The target is a DUF1878 domain-containing protein from Bacillus, and the sequence shown may be a single domain of it. The binding site is mostly helical, with nonpolar side chains alongside polar and charged ones, and it takes in some loop residues.

Target sequence: MIRYQINIIKELITNNEQPFYIVVVKYLFEEVQVMALLNILSIFKARLENKKIAEFNKNDVLFKKFNINMNSLYAAVEPSVIEFNYYVCKIFYQKIDIKILINSLKEQSIYYSVCSYLLNQIDQKELMSEYSV

Starting minibinder, 66 residues: METIRFRSPSGNEYELRAESVDGDPFRQRLTLRRLTGSEPLEYVLDFDPEDMSFEQAVDLILFLIR

Predicted complex (target, then binder):
């Protein structure tokens, strides 16, 4: 088991260009966790585009499994990186460096526009903290 | 609507279904169902080409199932 996982990691690193898959293997994300994460990003995109979210109800069981408040998730307001981090903590039961996570998704072209939006919020917060003297 | 059945390295049987989402000609829906085991599992992913290419979405799902 452990030797098999090490060999998979070596292949991913050597063949590169799949930074999100490396994160998945490094933190041992489960299939259900990644599907929840991806669906959060899909809903965030719909919120950013002001689209109705009623067609996503088939994943309600998935979000209930992680105790995610769907009234908040489906809210017609702009999503934020703070909200994203809250869901990540619930899905993975640990603190994940969300900048690393989001960059790994963006670099693999997974929900690129949403990831760019969230990274821009992180960068703006870092700039504001740097200038808040 | 296209459907592919396959077996994972762990021996589970899966069904991957691709279809268009009603009311949006650009959005696609991938439904992954695990057909074996005591408890059926179903995951749905809705995306459009800007989110992922179809091949990326399939590759991601195949990477996740073991």
């Amino acid at each position: 088991m452990i030797r098999y996982q090490i060999n998979i990691i070596k292949e991913l690193i050597t063949n590169n260009e799949q930074p999100f898959y490396i994160v998945v293997v490094k933190y041992l994300f489960e299939e259900v966790q990644v599907m929840a994460l991806l669906n959060i990003l899909s809903i965030f995109k719909a919120r950013l585009e002001n689209k109705k979210i009623a067609e996503f109800n088939k994943n309600d069981v998935l979000f209930k499994k992680f105790n995610i408040n769907m009234n908040s998730l489906y809210a017609a307001v702009e999503p934020s990186v703070i909200e994203f981090n809250y869901y990540v903590c619930k899905i993975f039961y640990q603190k994940i460096d969300i900048k690393i996570l989001i960059n790994s998704l963006k670099e693999q072209s997974i929900y690129y526009s949403v990831c760019s939006y969230l990274l821009n919020q992180i960068d703006q917060k870092e700039l504001m903290s740097e200038y808040s003297v | 609507m296209e459907t592919i059945r396959f077996r994972s390295p762990s021996g589970n049987e899966y069904e991957l279904r691709a279809e268009s989402v009603d009311g949006d000609p650009f959005r696609q829906r991938l439904t992954l169902r695990r057909l074996t085991g005591s408890e059926p599992l179903e995951y749905v992913l809705d995306f459009d080409p800007e989110d992922m290419s179809f091949e990326q979405a399939v590759d991601l799902i195949l990477f996740l199932i073991r």

All structures and effects on binding described here are computed estimates, and none has been measured.

The starting binder meets the target mainly through its fourth strand, the loop that follows and its helix. Each design adds mutations to the current lead, meaning the best binder so far, and is compared with it. Residues belong to the binder unless marked as the target's.

What would you expect F63S, in the helix, to do to binding?

Prediction: Probably weaken it. F63 rests against target Y21, V24 and V25, and with serine the binder cannot be placed reliably on the target. A small polar side chain presumably cannot cover this nonpolar patch. The starting design remains the current lead.

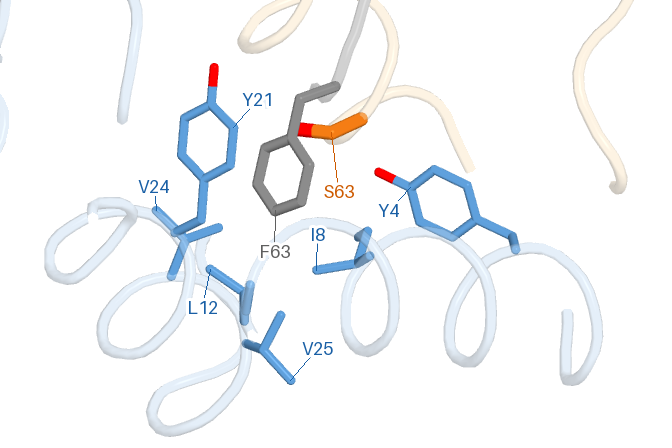
F63S beside target Y21, V24 and V25, with the old side chain in gray, the new one in orange and target residues in blue. Here and below, any dashes link polar atoms that lie close in one sampled model; the discussion ignores those that don't recur across predictions.

What is the expected effect of D59N, also in the helix?

Prediction: Essentially none. Aspartate and asparagine both just graze target Y21, so the charge seems to matter little in this design. D59 stays.

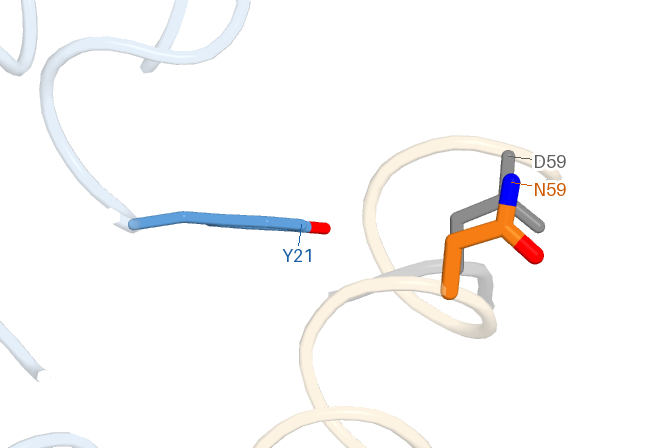
D59N beside target Y21.

Evaluate the helix mutation L64I: better binder, worse binder or equivalent?

Prediction: A far better binder. Leucine contacts target V34, while isoleucine also reaches target E31 and M35. Elsewhere, Y43 gains a hydrogen bond to target E31, and L60 meets target I110. The two side chains are the same size, so the gain likely comes from shape: isoleucine branches closer to the backbone. L64I is carried forward.

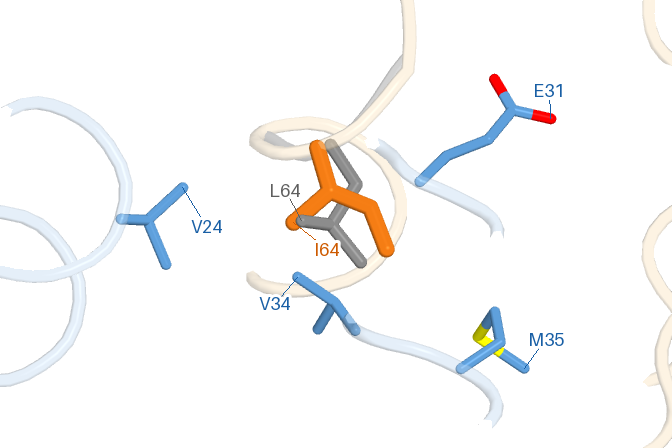
L64I among target V24, E31, V34 and M35.

How would Y43W, in the fourth strand, change the strength of binding, if at all?

Prediction: It probably weakens binding. Both rings lie against target E31, V32, M35 and L62, but tryptophan loses the hydrogen bond that tyrosine makes to target E31. That loss may outweigh a new salt bridge from R34 to the same glutamate. The current lead is unchanged.

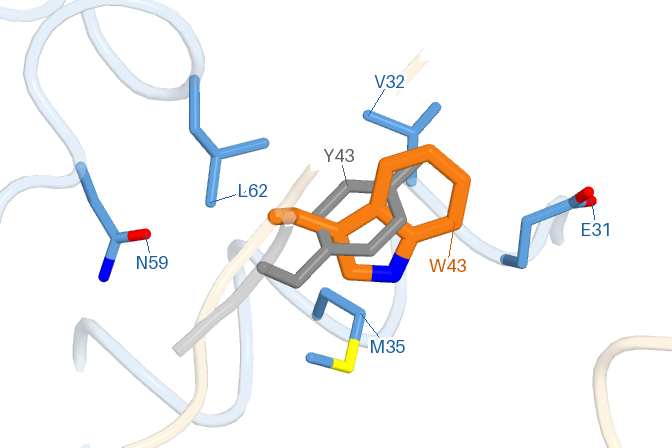
Y43W with target E31, V32, M35 and L62.

In brief, what effect should Q56R, in the helix, have?

Prediction: It is expected to enhance binding. Glutamine hydrogen-bonds to the backbone of target Q108. Arginine keeps that bond, adds one to target Q18 and lies along target Q108 and I110. Its long side chain, tipped with hydrogen-bond donors, plausibly allows it to pack and bond at once. Q56R joins the current lead.

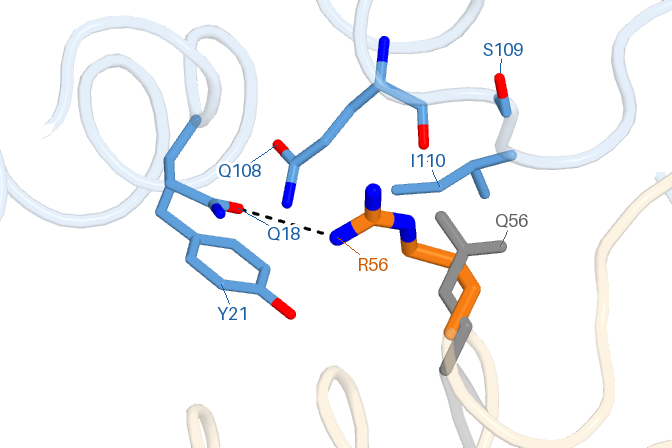
Q56R near target Q18, Q108 and I110.

Is a binder with I65M, just past the helix, better, worse or equivalent?

Prediction: About equivalent. Isoleucine only brushes target E31, whereas methionine settles against it. However, Y43 and I64 both lose their packing with that glutamate, so the gains and losses may cancel. I65 is retained.

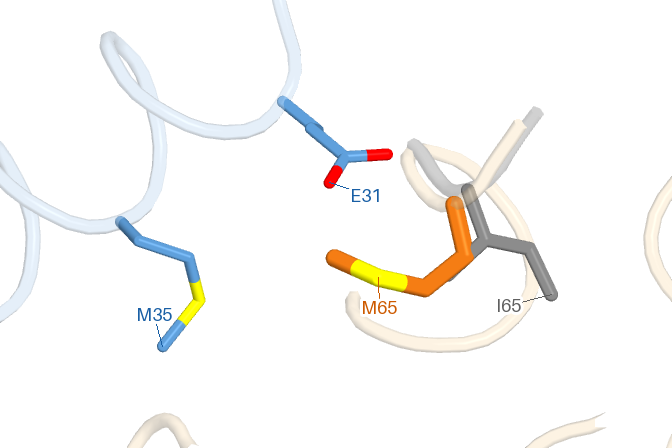
I65M beside target E31 and M35.

What do you expect F63Q to do to binding?

Prediction: Probably weaken it greatly. In the current lead, the phenyl ring touches target L12, Y21, V24 and V25, of which glutamine keeps only Y21. A polar amide appears to be a poor substitute for a broad nonpolar face here. F63 stays.

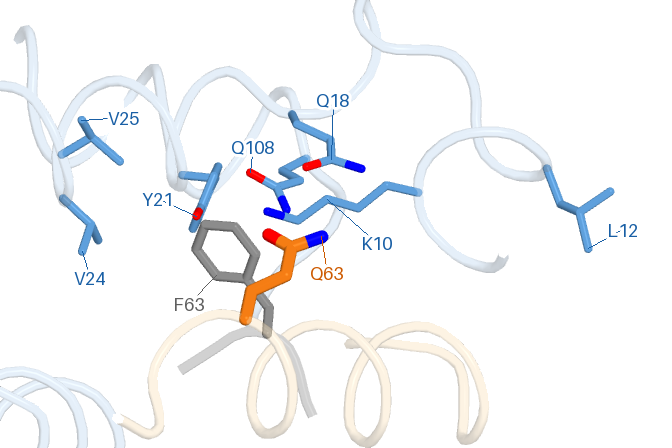
F63Q with target L12, Y21, V24 and V25.

What is the expected effect of combining D46N, in the fourth strand, with I65V?

Prediction: No appreciable effect. Residue 46 bonds to target S42 and Y111 through its backbone, which asparagine does too, while adding a hydrogen bond to target N57. Valine at 65, like isoleucine, hardly reaches target E31. Both positions seem to tolerate these conservative changes, and neither mutation is kept.

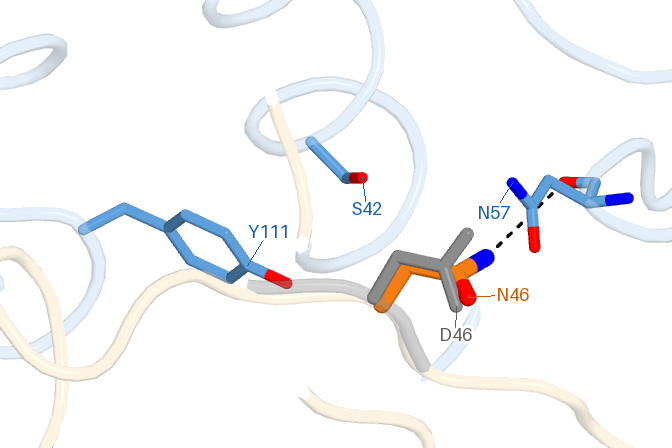
D46N near target S42, N57 and Y111.

Evaluate P9W, in a loop, together with L45W, in the fourth strand: better, worse or equivalent?

Prediction: A far worse binder. Residue 9 trades contact with target Y4 for target N7. W45 keeps leucine's contacts with target L38 and Y111 and adds target M35, but nearby Y43 loses its hold on target E31 and V32. The added bulk may disturb the strand's fit, although neither mutation can be blamed alone. Both are dropped.

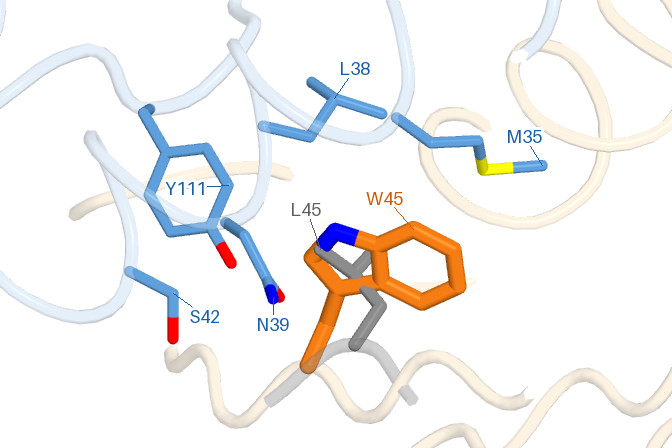
L45W among target M35, L38 and Y111.

What, if anything, would I64V do to the strength of binding?

Prediction: Probably weaken it a great deal. Valine still touches target E31 and M35 but loses target V34. The binder shifts, and the hydrogen bonds from Y43 to target E31 and from D59 to target Y21 disappear. Valine branches like isoleucine but is one carbon smaller, which suggests that reach matters as well as branching. I64 stays.

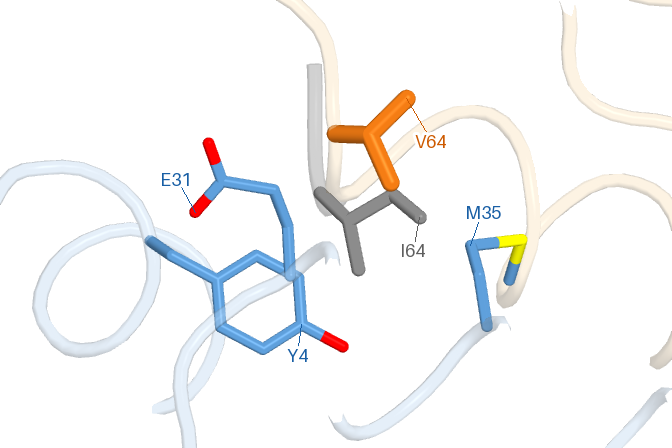
I64V with target Y4, E31 and M35, the old binder laid onto the new pose.

What effect do you expect from the loop mutation M52L paired with F63E?

Prediction: Binding is expected to diminish sharply. In the current lead, M52 sits against target I110 and Y111, and F63 covers the patch around target Y21. The double mutant has no dependable bound arrangement. A charge on that nonpolar patch is a plausible cause, consistent with the other polar replacements of F63, but the share due to M52L is unknown. Neither is kept.

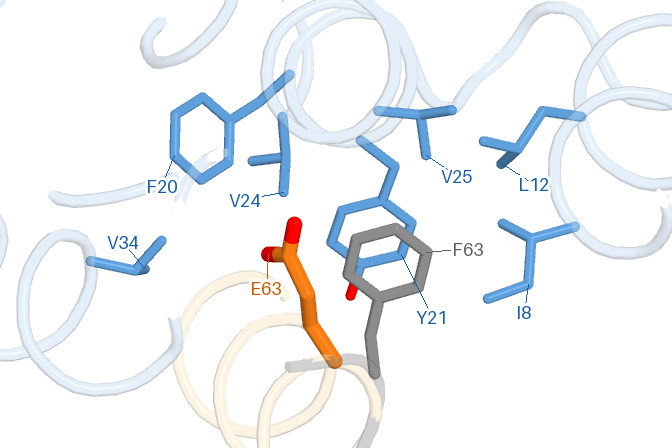
F63E near target L12, Y21, V24 and V25, the variant laid onto the earlier design's pose.

Does D48A, in the loop after the fourth strand, make a better, worse or equivalent binder?

Prediction: A worse binder. Aspartate forms a salt bridge with target K45, though it also lies near the like charge of target E49. Alanine removes both interactions, and D51 loses its contacts with target S113. E50 picks up a bridge to target K45, apparently without making up the difference. D48 stays.

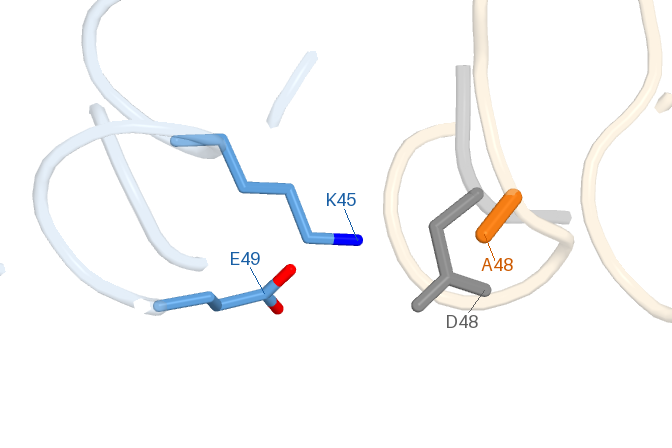
D48A beside target K45 and E49.

How would you expect binding to respond to L60F, in the helix?

Prediction: It probably becomes much weaker. Leucine fits among target Y21, L38 and I110, and its backbone hydrogen-bonds to that tyrosine. With phenylalanine, no reliable placement emerges. The rigid, larger ring may not fit the space, though there are no new contacts to confirm this. L60 is retained.

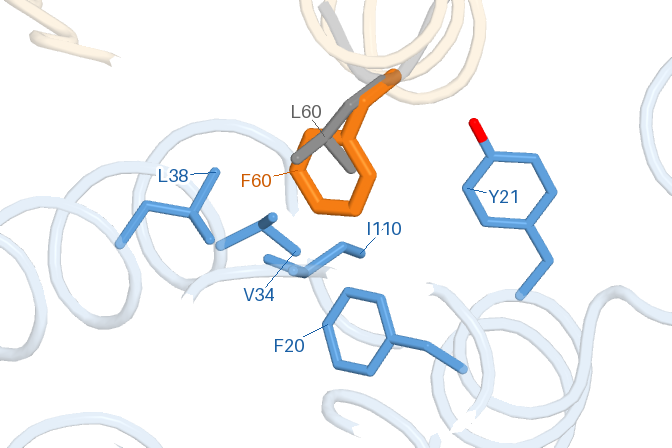
L60F among target F20, Y21, L38 and I110.

What is the expected effect of F63L?

Prediction: It is expected to diminish binding. Leucine keeps target Y21 but exchanges target L12, V24 and V25 for target Y4, N7 and I8 as the binder shifts. Y43 also loses its contacts with target E31 and L62. Nonpolar character alone seems insufficient at 63, where the flat ring may help seat the helix. F63 stays.

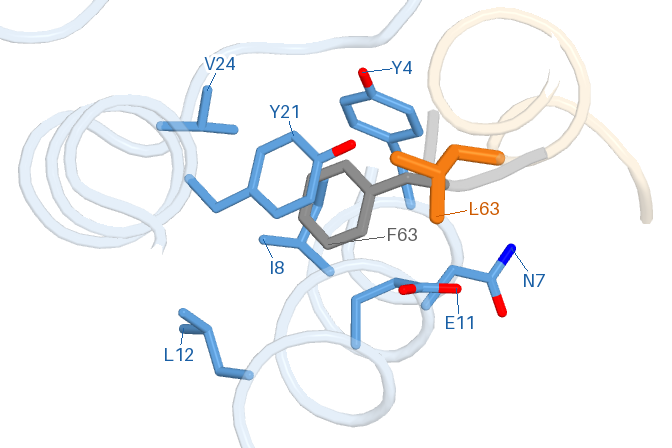
F63L with target Y4, N7, I8, L12, Y21 and V24.

Evaluate the loop mutation D51E: better, worse or equivalent?

Prediction: A worse binder. Glutamate preserves the salt bridge to target K45 and the hydrogen bonds with target Y111, Y112 and S113, and even adds bonds to the target backbone. These local contacts do not explain the result. The longer side chain may displace its neighbors, since L45 and D46 both lose contact with target Y111. D51 stays.

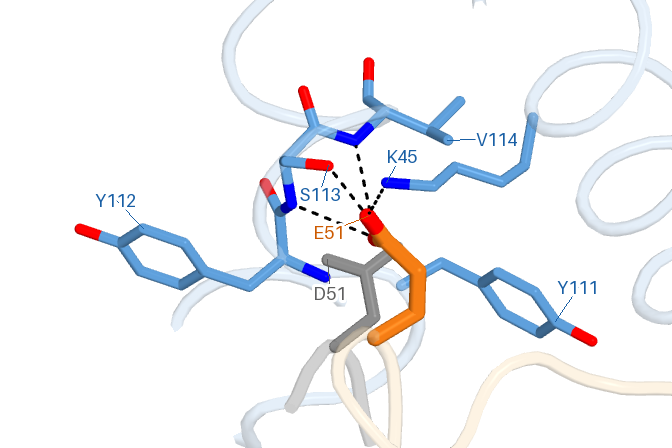
D51E near target K45, Y111, Y112, S113 and V114.

What would R56H do to the strength of binding?

Prediction: Probably weaken it. Arginine bonds to target Q18 and the backbone of target Q108 and rests on target I110, while histidine only skims target Q108 and S109. The shorter, stiffer side chain likely cannot span the gap. The current lead keeps R56.

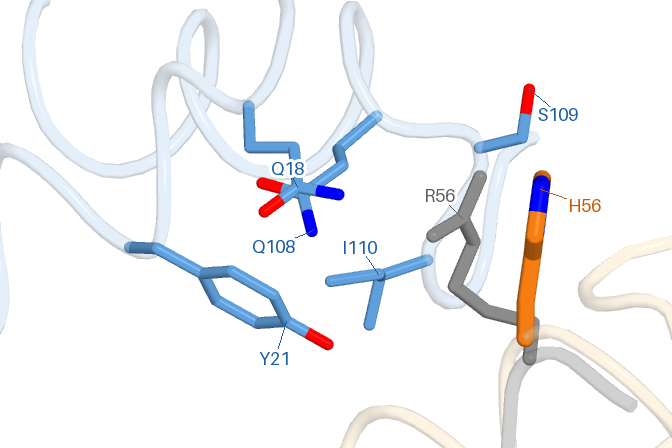
R56H near target Q18, Q108, S109 and I110.

What effect should the loop mutation R27Y have when combined with Y43W?

Prediction: The pair is expected to enhance binding. R27 makes only glancing contact with target F56, whereas Y27 lies against target K45 and hydrogen-bonds to target E49. W43 keeps target M35 but leaves target E31, V32 and L62 for target L38 and N39, forming a hydrogen bond to the asparagine.

Y43W alone was predicted to weaken an earlier lead, where the ring had different partners, so its value may depend on context. R27Y has no separate test, and the credit cannot be divided. Both mutations enter the current lead.

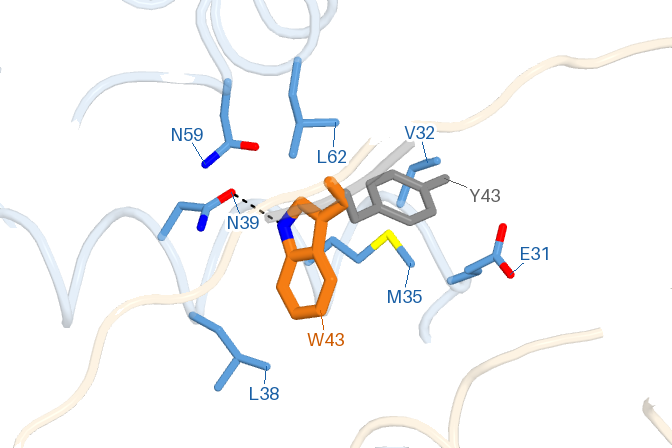
Y43W among target E31, V32, M35, L38, N39 and L62.

Is the binder better, worse or equivalent with R56Q, which restores the starting residue?

Prediction: Far worse. Glutamine keeps the bond to the backbone of target Q108 and the contact with target I110, and adds a hydrogen bond to target Y21, so its own contacts do not account for the drop. Farther away, W43 loses its packing with target L38 and its bond to target N39, moving toward target E31 and V32. Arginine may help maintain the wider arrangement, and it is retained.

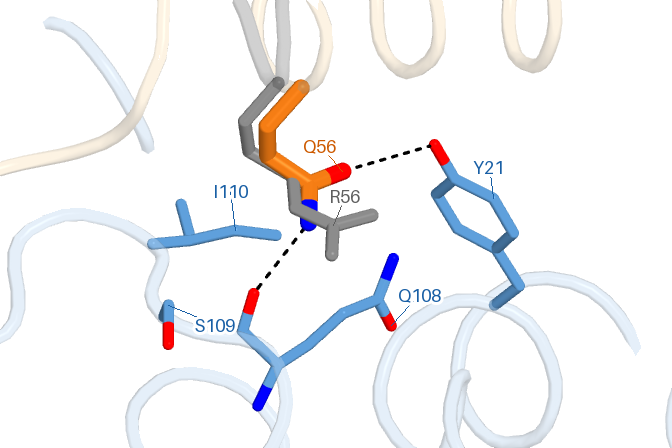
R56Q near target Y21, Q108, S109 and I110.

The best design overall carries R27Y, Y43W, Q56R and L64I. It is predicted to bind far better than the starting design, and its interface is modelled with confidence.

Final sequence: METIRFRSPSGNEYELRAESVDGDPFYQRLTLRRLTGSEPLEWVLDFDPEDMSFERAVDLILFIIR

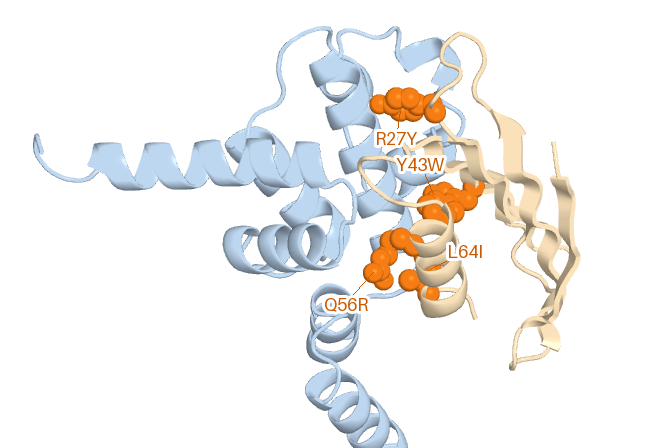
The final complex, with the target in pale blue, the binder in pale orange and the side chains that differ from the start as orange spheres.

Against this target, the predictions favor a helix with closely fitted nonpolar side chains: leucine at 60 among target Y21, L38 and I110, phenylalanine at 63 over target Y21 and V24, and isoleucine at 64 against target V34 and M35. At 56, beside target Q108 and I110, they prefer arginine to glutamine or histidine.

Along the fourth strand, the favored design uses backbone hydrogen bonds from positions 44 and 46, with leucine between them. In the following loop, aspartates at 48 and 51 pair with target K45, and D51 also bonds to target Y111 through S113. Tyrosine at 27 and tryptophan at 43 are favored as a pair, each offering a ring that can both pack and hydrogen-bond. Positions 46, 59 and 65 appear tolerant of the conservative changes tried.

The predictions argue against polar residues or leucine at 63, a bulky ring at 60, a shorter side chain at 64, alanine at 48 and a longer acid at 51, as well as paired tryptophans at 9 and 45. They favor side chains that fit their own patch while preserving the rest of the interface, since extra contacts at one position can come with losses at another.